# Designing a minibinder against an ArsR family regulator

A cysteine sits partway along one helix of the target, between a histidine roughly one turn before it and a second cysteine one turn after. Much of the rest of this helix is serine, glycine and alanine, whose small side chains leave the backbone relatively accessible. The protein is an ArsR family transcriptional regulator from Micromonosporaceae, and the sequence shown may be a single domain of it.

Target: MTIPVVASRADVQVAARLFHGLAEPTRLALLTVLLDGERTVTELVRAVGASQSGVSGHLACLRSCGLVTSSPGPGRSVRYRLASTSLHTLLRAAEELLADGGHPVTLCAEQGSQYL

Starting binder, 90 residues: MKYSEKVKEKAKKFLEIAEKVLEENGVSEEKAEKFLEEFEEEFIEEIDEFVDDYDINEIFLEAVEIFITDEFGLDAEKIMKELKELAKEN

Co-folded model of the target and the binder:
């Protein structure tokens, strides 16, 4: 027999912060680009069509949320990547959920399709 | 108001400090102003939802580090040390 357990308020708030970080369209677009591999800020700016300063702010937010990490690249470039492969699983589940509701989208493009 | 009073106050202080530091490190006034205006329009107005969940000063400092390195090619270690000192005072 299983006793129902309501998630704690603290746990719900931690989970809500994750979804809050994902809910901004530019941040979500950045994450979808990073599904296909590491990128520099310049490459991300080109892919999502926002200003460099805006992308820098959103990347800072994503790093603060623990969703991306960075490392040195060639020259002075810094390369950004997803912090966990769990994000791929989460975004694919979001695709499936949206398709079930009649709103099919592509977030996890296998060949790098992107909105421009 | 485009964003909450909490975000507005912190953003104003941060933008003033960031502009001063960029200009002191060789970024022209015009270039610094344009860059920070875009930062405000494209990011600060969107961060309002995070202010109660995160340390907004740390997010601002991280964003400056990113664009100092990638956009302006400046010595981020030295400049970020200076910014962190000024941000603690405010």
């Amino acid at each position: 027999m299983t006793i129902p357990v309501v998630a704690s308020r603290a746990d719900v708030q931690v989970a809500a912060r994750l979804f809050h970080g994902l809910a901004e369209p530019t941040r979500l677009a950045l994450l979808t680009v990073l599904l296909d591999g590491e990128r520099t800020v310049t490459e991300l700016v080109r892919a999502v069509g926002a200003s460099q300063s805006g992308v820098s702010g959103h990347l800072a937010c994503l790093r603060s949320c623990g969703l991306v990490t960075s490392s040195p690249g060639p020259g002075r470039s810094v390369r950004y990547r997803l912090a966990s492969t769990s994000l791929h699983t989460l975004l694919r589940a979001a695709e499936e959920l949206l398709a079930d509701g009649g709103h099919p989208v592509t977030l996890c493009a296998e060949q790098g399709s992107q909105y421009l | 108001m485009k964003y909450s009073e909490k975000v507005k106050e912190k953003a104003k202080k941060f933008l003033e400090i960031a502009e001063k530091v960029l200009e002191e490190n060789g970024v022209s006034e015009e270039k610094a102003e344009k860059f920070l205006e875009e930062f405000e329009e494209e990011f600060i107005e969107e961060i309002d939802e995070f202010v109660d969940d995160y340390d907004i000063n740390e997010i601002f400092l991280e964003a400056v580090e990113i664009f100092i390195t990638d956009e302006f090619g400046l010595d981020a270690e030295k400049i970020m040390k200076e910014l962190k000192e000024l941000a603690k005072e405010n």

All structures and outcomes here are computed, so each statement about binding is a prediction from a modelled interface, not a measurement. Each candidate is an edited copy of the parent sequence, meaning the best design so far, and is compared with it. The starting binder has no reliably modelled position on the target.

## Binder helices 2 and 3 and the loop between them

The first candidate carries I66→S in binder helix 3 and is predicted to bind more weakly. The edit trades a branched hydrocarbon for a small hydroxyl-bearing group that has less surface to bury and is less suited to a helix. Neither version docks convincingly, so no particular contact can be blamed. The parent sequence keeps I66.

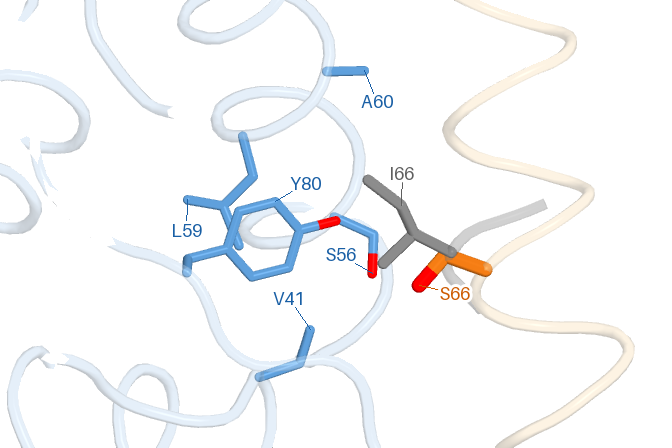
Binder edit I66→S near target V41, S56, A60 and Y80, with the old side chain in gray, the new one in orange and target residues in blue. Here and below, any dashes link polar atoms that lie close in one sampled model; the description keeps to bonds found in a majority of the models.

F50→S, in the binder's loop, leaves predicted affinity about the same and is not kept. Removing an aromatic ring is a substantial chemical change, but with both poses uncertain, the result says little about what this position needs.

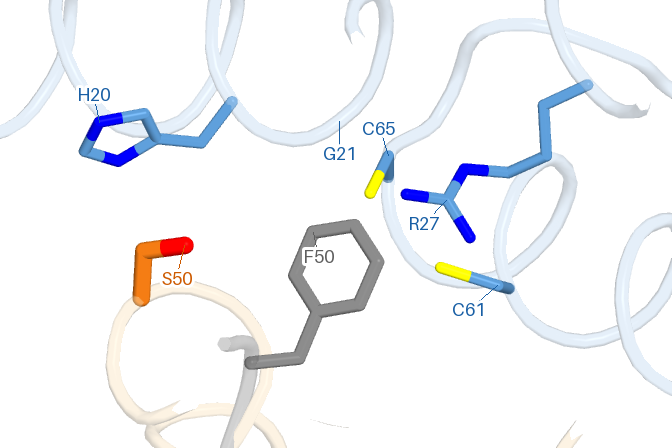
Binder edit F50→S with target H20, R27, C61 and C65.

With D70→L in binder helix 3, predicted affinity decreases. Leucine gives up the charge and hydrogen-bond acceptors of aspartate, though there is still no dependable pose to show whether that is the cause. D70 stays.

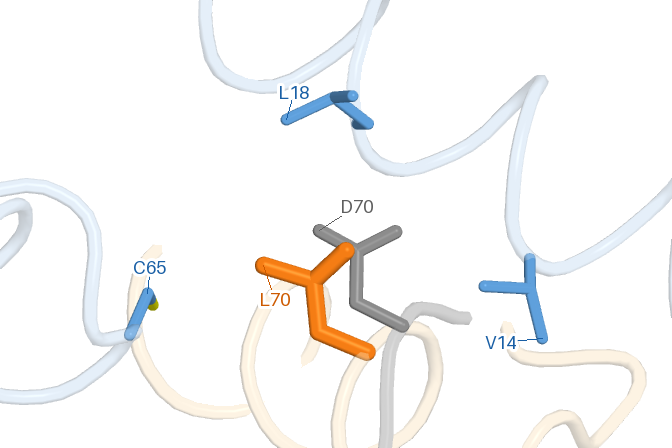
Binder edit D70→L with target V14, L18 and C65, the old binder overlaid on the new pose.

Another loop candidate, F50→H, is predicted to bind about as well as the parent sequence. The smaller, more polar ring leaves the binder's placement unresolved, and the edit is set aside.

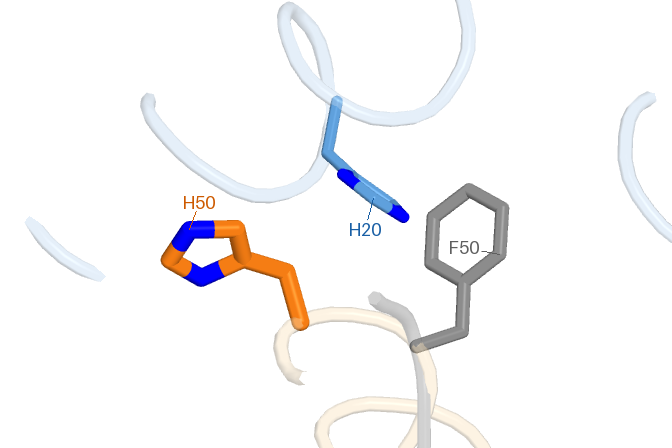
Binder edit F50→H beside target H20, the old binder overlaid on the new pose.

D53→E makes no real difference to predicted binding. It keeps a negative charge in the binder's loop and extends its reach by one carbon, without producing a well-defined complex. The parent sequence retains aspartate.

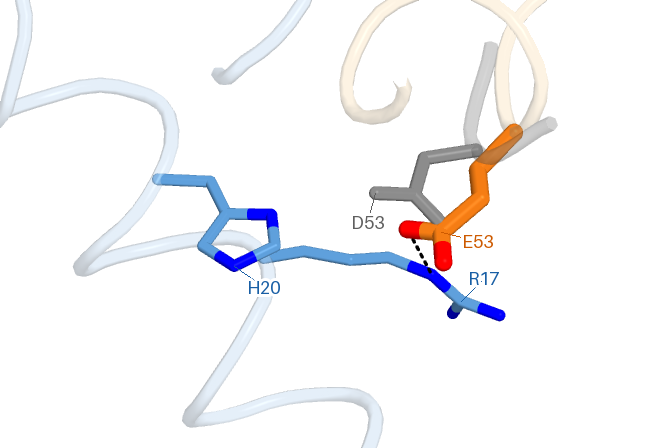
Binder edit D53→E with target R17 and H20.

E42→L and F43→I, made together in binder helix 2, also leave predicted affinity essentially unchanged. An acid and an aromatic residue both become aliphatic, yet the docking remains uncertain. Neither edit is carried forward.

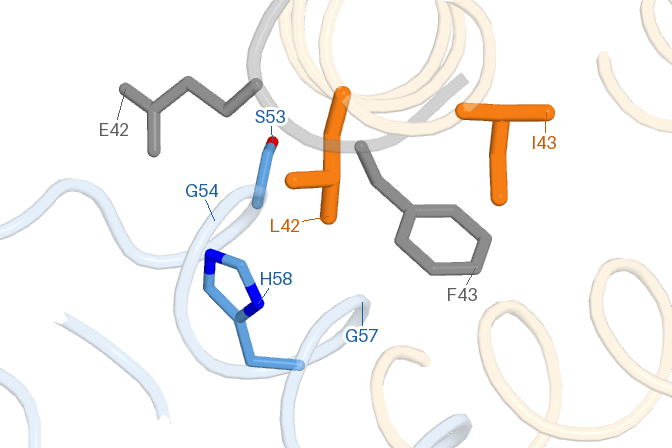
Binder edits E42→L and F43→I with target S53, G54, G57 and H58, the old binder overlaid on the new pose.

For E71→I in binder helix 3, computed binding holds roughly level. Swapping the carboxylate for a hydrophobic side chain yields no trustworthy contacts to interpret, and the starting binder remains the parent sequence.

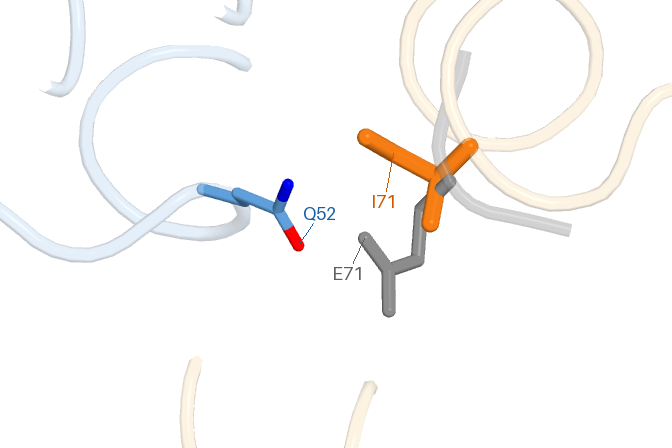
Binder edit E71→I beside target Q52.

The candidate with V51→P is predicted to bind more tightly. A defined pose now appears, in which the new proline in the binder's loop rests against target H20 and C61. Proline's ring restricts the backbone while offering a compact nonpolar surface, so it may hold the loop in a shape that suits this patch. This candidate becomes the parent sequence.

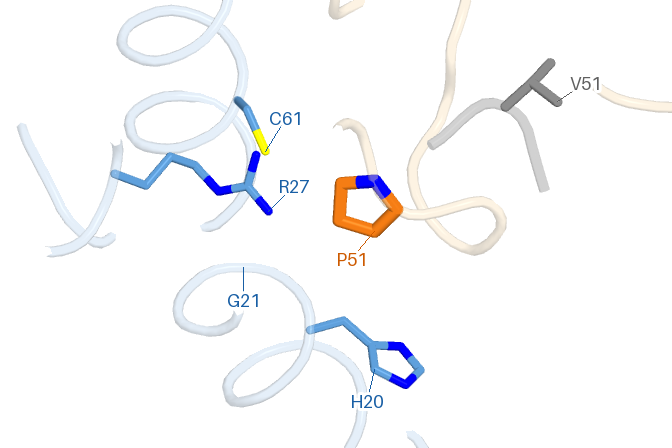
Binder edit V51→P with target H20, G21, R27 and C61, the old binder overlaid on the new pose.

## The surface around target E24, H58 and R63

Predicted affinity increases with E49→T, at the end of binder helix 2. The glutamate lies against target E24, bringing like charges close together. Threonine keeps that contact and a backbone hydrogen bond to target R27, but it is neutral, so relief of repulsion is the likely explanation. Nearby, binder E46 gains a hydrogen bond to target H58, while binder D53 stops leaning on target R17. T49 joins P51 in the parent sequence.

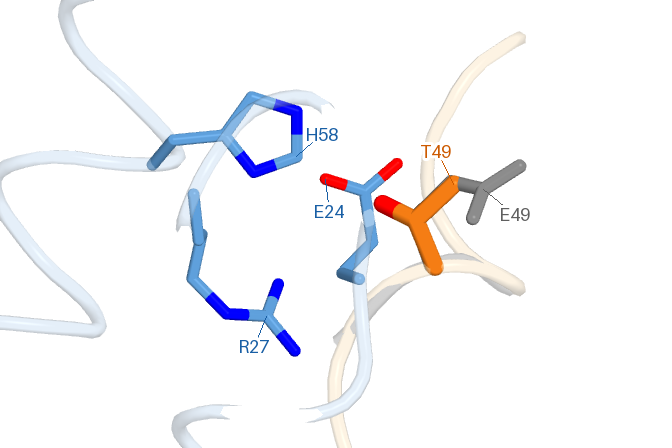
Binder edit E49→T with target E24, R27 and H58.

E46→I, about a turn earlier in the same helix, gives a candidate predicted to bind more weakly. The hydrogen bond to target H58 is replaced by nonpolar contact with target G54, G57 and H58. Binder T49 gains a hydrogen bond to target R27, and binder D53 a salt bridge to target R17. However, binder F50 loses touch with target G57 and H58, and binder P51 with target C61. The isoleucine seems to win its contacts at the loop's expense, and it is not kept.

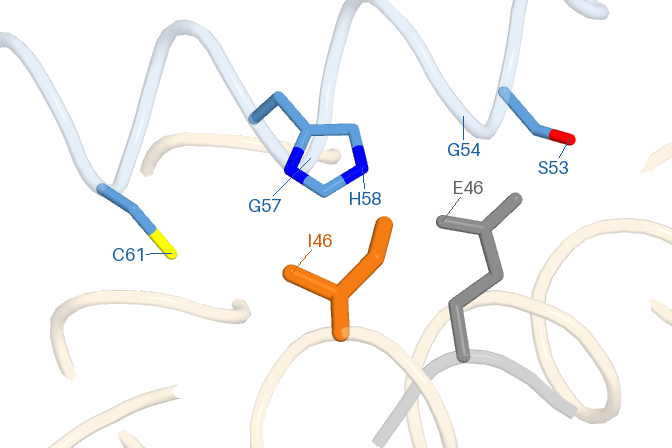
Binder edit E46→I with target G54, G57, H58 and C61.

When F39→Y in binder helix 2 is combined with E62→Y in helix 3, predicted affinity decreases sharply. In the parent sequence, F39 touches target S53, while E62 lies against target A60 and forms a salt bridge with target R63. After the edits, the binder can no longer be placed with confidence. Losing the charge pair could be responsible, as could fitting an extra hydroxyl near target S53, and this candidate cannot separate the two. Both edits are dropped.

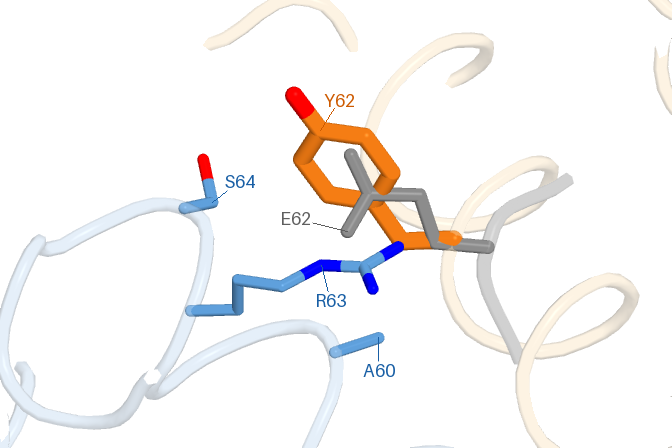
Binder edit E62→Y with target A60, R63 and S64.

## The loop and its flanking helices, from target R17 to C65

D53→E returns, now in a parent sequence containing T49 and P51, and this time the candidate is predicted to bind more weakly. The aspartate sits against target H20 and hydrogen-bonds to it. Glutamate does the same, and also adds contact with target R17, including a backbone hydrogen bond. Meanwhile, binder P51 slips off target C61, which suggests that the longer side chain shifts the loop. An edit that looks harmless without a defined pose can carry a cost once there is one. D53 stays.

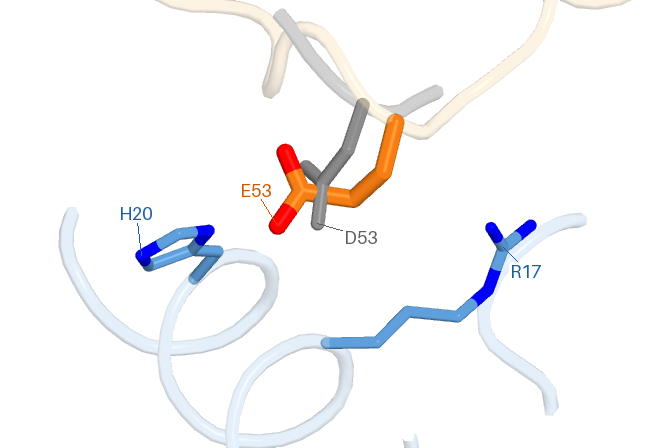
Binder edit D53→E alongside target R17 and H20.

The next candidate pairs Y54→E in the loop with D70→H in helix 3, and it is predicted to bind far more weakly. Binder Y54 spreads across target R17, G21, C61 and C65 and hydrogen-bonds to the backbone of R17 and G21. Glutamate offers only a salt bridge to target R17, and binder D53 also loses its hold on target H20. At binder position 70, histidine preserves the aspartate's contact with target V41 and its hydrogen bonds to target T42 and Q52. The contacts therefore point to the missing tyrosine, although the paired edits leave that unproven. Small gains elsewhere do not compensate, and neither edit is kept.

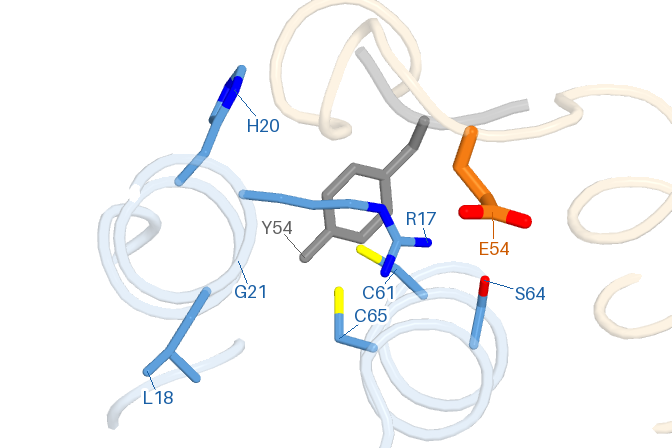
Binder edit Y54→E with target R17, H20, G21, C61 and C65.

With F50→Y in the loop and F67→Y in helix 3, predicted affinity increases greatly. Each edit adds a hydroxyl to an existing ring. Binder Y50 still covers target G57, H58 and C61, and now also hydrogen-bonds to the backbone of H58. Binder Y67 remains against target Q52 and S53 but leaves S56.

The changes extend into binder helix 2, where E38 gains contact with target S51 and hydrogen bonds involving the backbone at target Q52 and S53. Binder E46 gives up its bond to target H58, binder E42 leaves target S53, and binder E62 leaves target A60. The new bond from Y50 is an appealing explanation, but neither tyrosine is tested alone, so the credit belongs to the pair. Both enter the parent sequence.

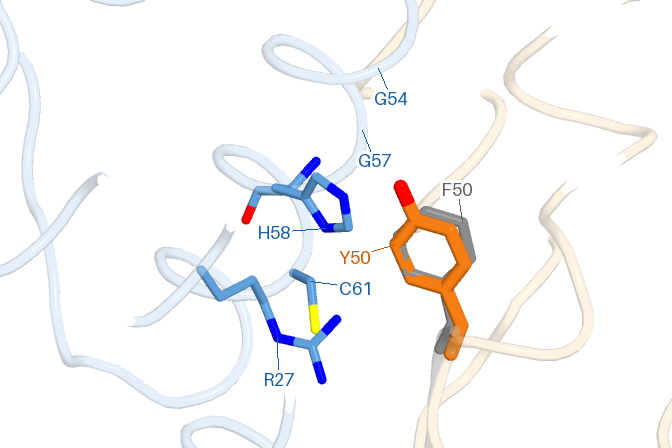
Binder edit F50→Y with target R27, G57, H58 and C61.

Removing a loop side chain with D53→G lowers predicted affinity. Aspartate provides contact and a hydrogen bond with target H20, plus a backbone hydrogen bond to target R17, whereas glycine only grazes R17. Binder I59 and E62 pick up contacts around target A60, but binder Y50 loses its bond to the target H58 backbone, and binder E38 loses target S51 and Q52. Taken with the glutamate result, this suggests that the docked loop needs a polar side chain of aspartate's length. The edit is discarded.

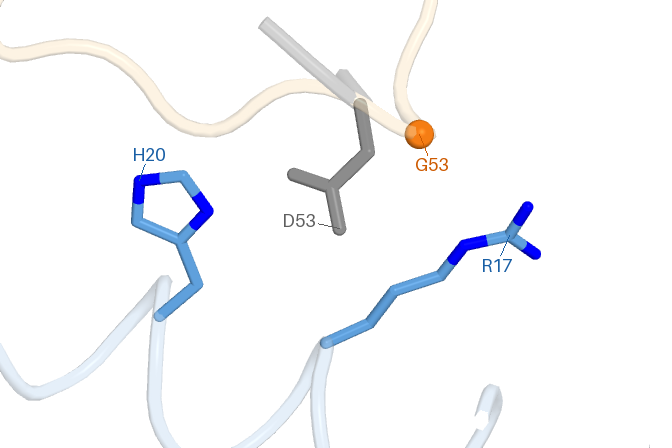
Binder edit D53→G with target R17 and H20.

I59→L, in binder helix 3, is predicted to weaken binding by a wide margin. Isoleucine touches target C61, and leucine touches both C61 and A60, so the local contacts do not explain the loss. Farther away, binder E38 detaches from target S51 and Q52, and binder E42 from S51. Moving the branch point of the side chain may alter how the binder's helices sit on the target. The parent sequence keeps I59.

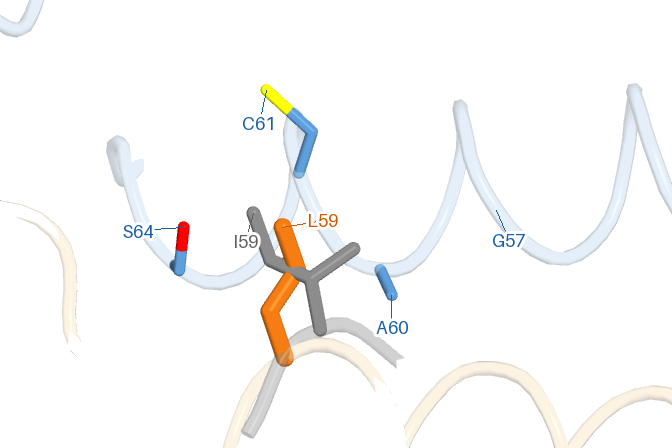
Binder edit I59→L with target G57, A60, C61 and S64.

## The edge around target S51 and Q52

Predicted affinity decreases steeply for E42→M in binder helix 2. Glutamate lies against target S51, while methionine moves over to target S53. Binder E38 again loses target S51 and Q52, and binder F43 lifts off target G57. A nonpolar side chain may be a poor match for this serine-rich edge, displacing the helix around it. E42 is retained.

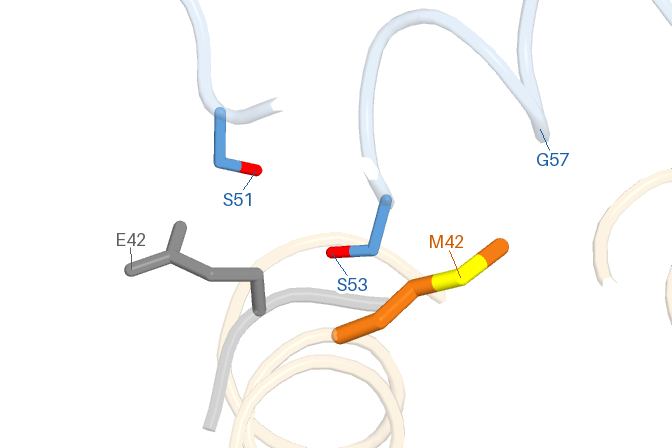
Binder edit E42→M with target S51, S53 and G57.

A candidate combining Y50→H in the loop with E71→N in helix 3 is predicted to bind much more weakly. Asparagine preserves the glutamate's hydrogen bond to target Q52. Histidine makes no consistent contact with the target, giving up the tyrosine's coverage of G57, H58 and C61 and its backbone hydrogen bond. Binder E38 also withdraws from target S51, Q52 and S53. The shorter ring is the likelier cause, though it is not tested alone in this docked setting. Neither edit is carried forward.

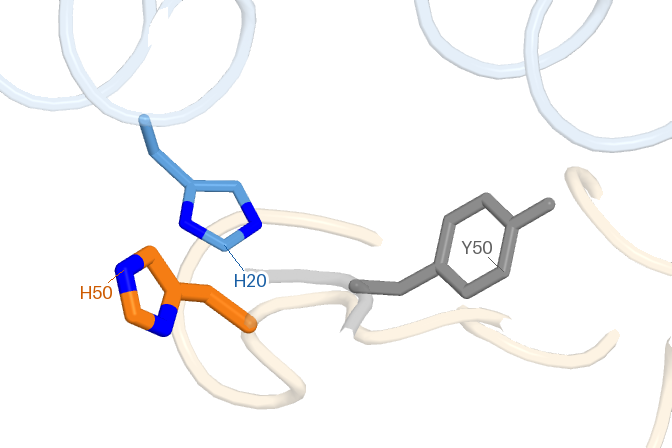
Binder edit Y50→H beside target H20, the old binder overlaid on the new pose.

With E71→Y, the binder is predicted to bind more weakly. Tyrosine rests against target Q52 without the hydrogen bond that glutamate makes, and neighbouring binder D70 loses its bonds to target T42 and Q52. Binder E62 regains contact with target A60, but the bulky ring appears to disturb a small polar network. The parent sequence is unchanged.

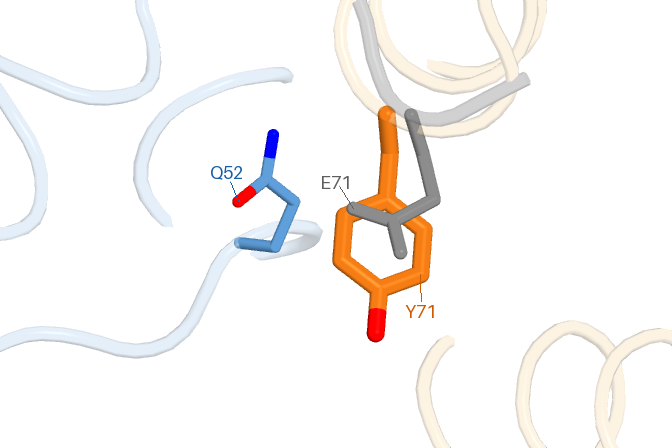
Binder edit E71→Y beside target Q52.

## What this target wants from a binder

The best design carries E49→T, F50→Y, V51→P and F67→Y. It has a confidently modelled interface and is predicted to bind far more tightly than the starting binder.

Final binder: MKYSEKVKEKAKKFLEIAEKVLEENGVSEEKAEKFLEEFEEEFIEEIDTYPDDYDINEIFLEAVEIYITDEFGLDAEKIMKELKELAKEN

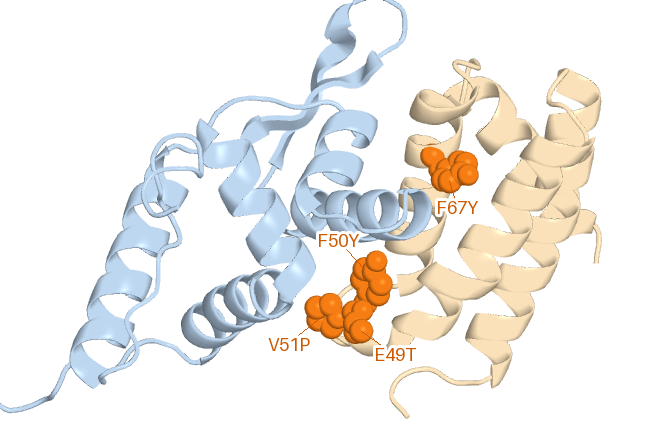
The whole final complex, with the target in pale blue, the binder in pale orange and the side chains that differ from the start as orange spheres.

At the centre, the predictions favor a constrained binder loop that lays aromatic rings over target C61. Binder Y50 and Y54 each combine broad contact with hydrogen bonding to the target backbone, although the evidence for both comes from paired edits. Proline at binder position 51 and aspartate at 53 suit target H20. Next to them, neutral T49 suits the acidic target E24, and binder position 59 prefers isoleucine against target C61.

Toward the edge, the predictions favor polar side chains: binder E38 and E42 along target S51 to S53, and binder D70 and E71 around target T42 and Q52. Binder Y67 lies against target Q52 and S53, binder I66 supplies nonpolar contact with target S56, A60 and Y80, and binder E62 pairs with target R63.

The modelled outcomes argue against a negative charge beside target E24, against lengthening or removing the side chain of binder D53, and against giving up the loop's tyrosines. They also disfavor methionine at binder position 42, isoleucine at 46 and tyrosine at 71. Several edits add contacts at their own position while loosening others and lowering predicted affinity, so a favored side chain is one that also leaves the loop and both flanking helices seated.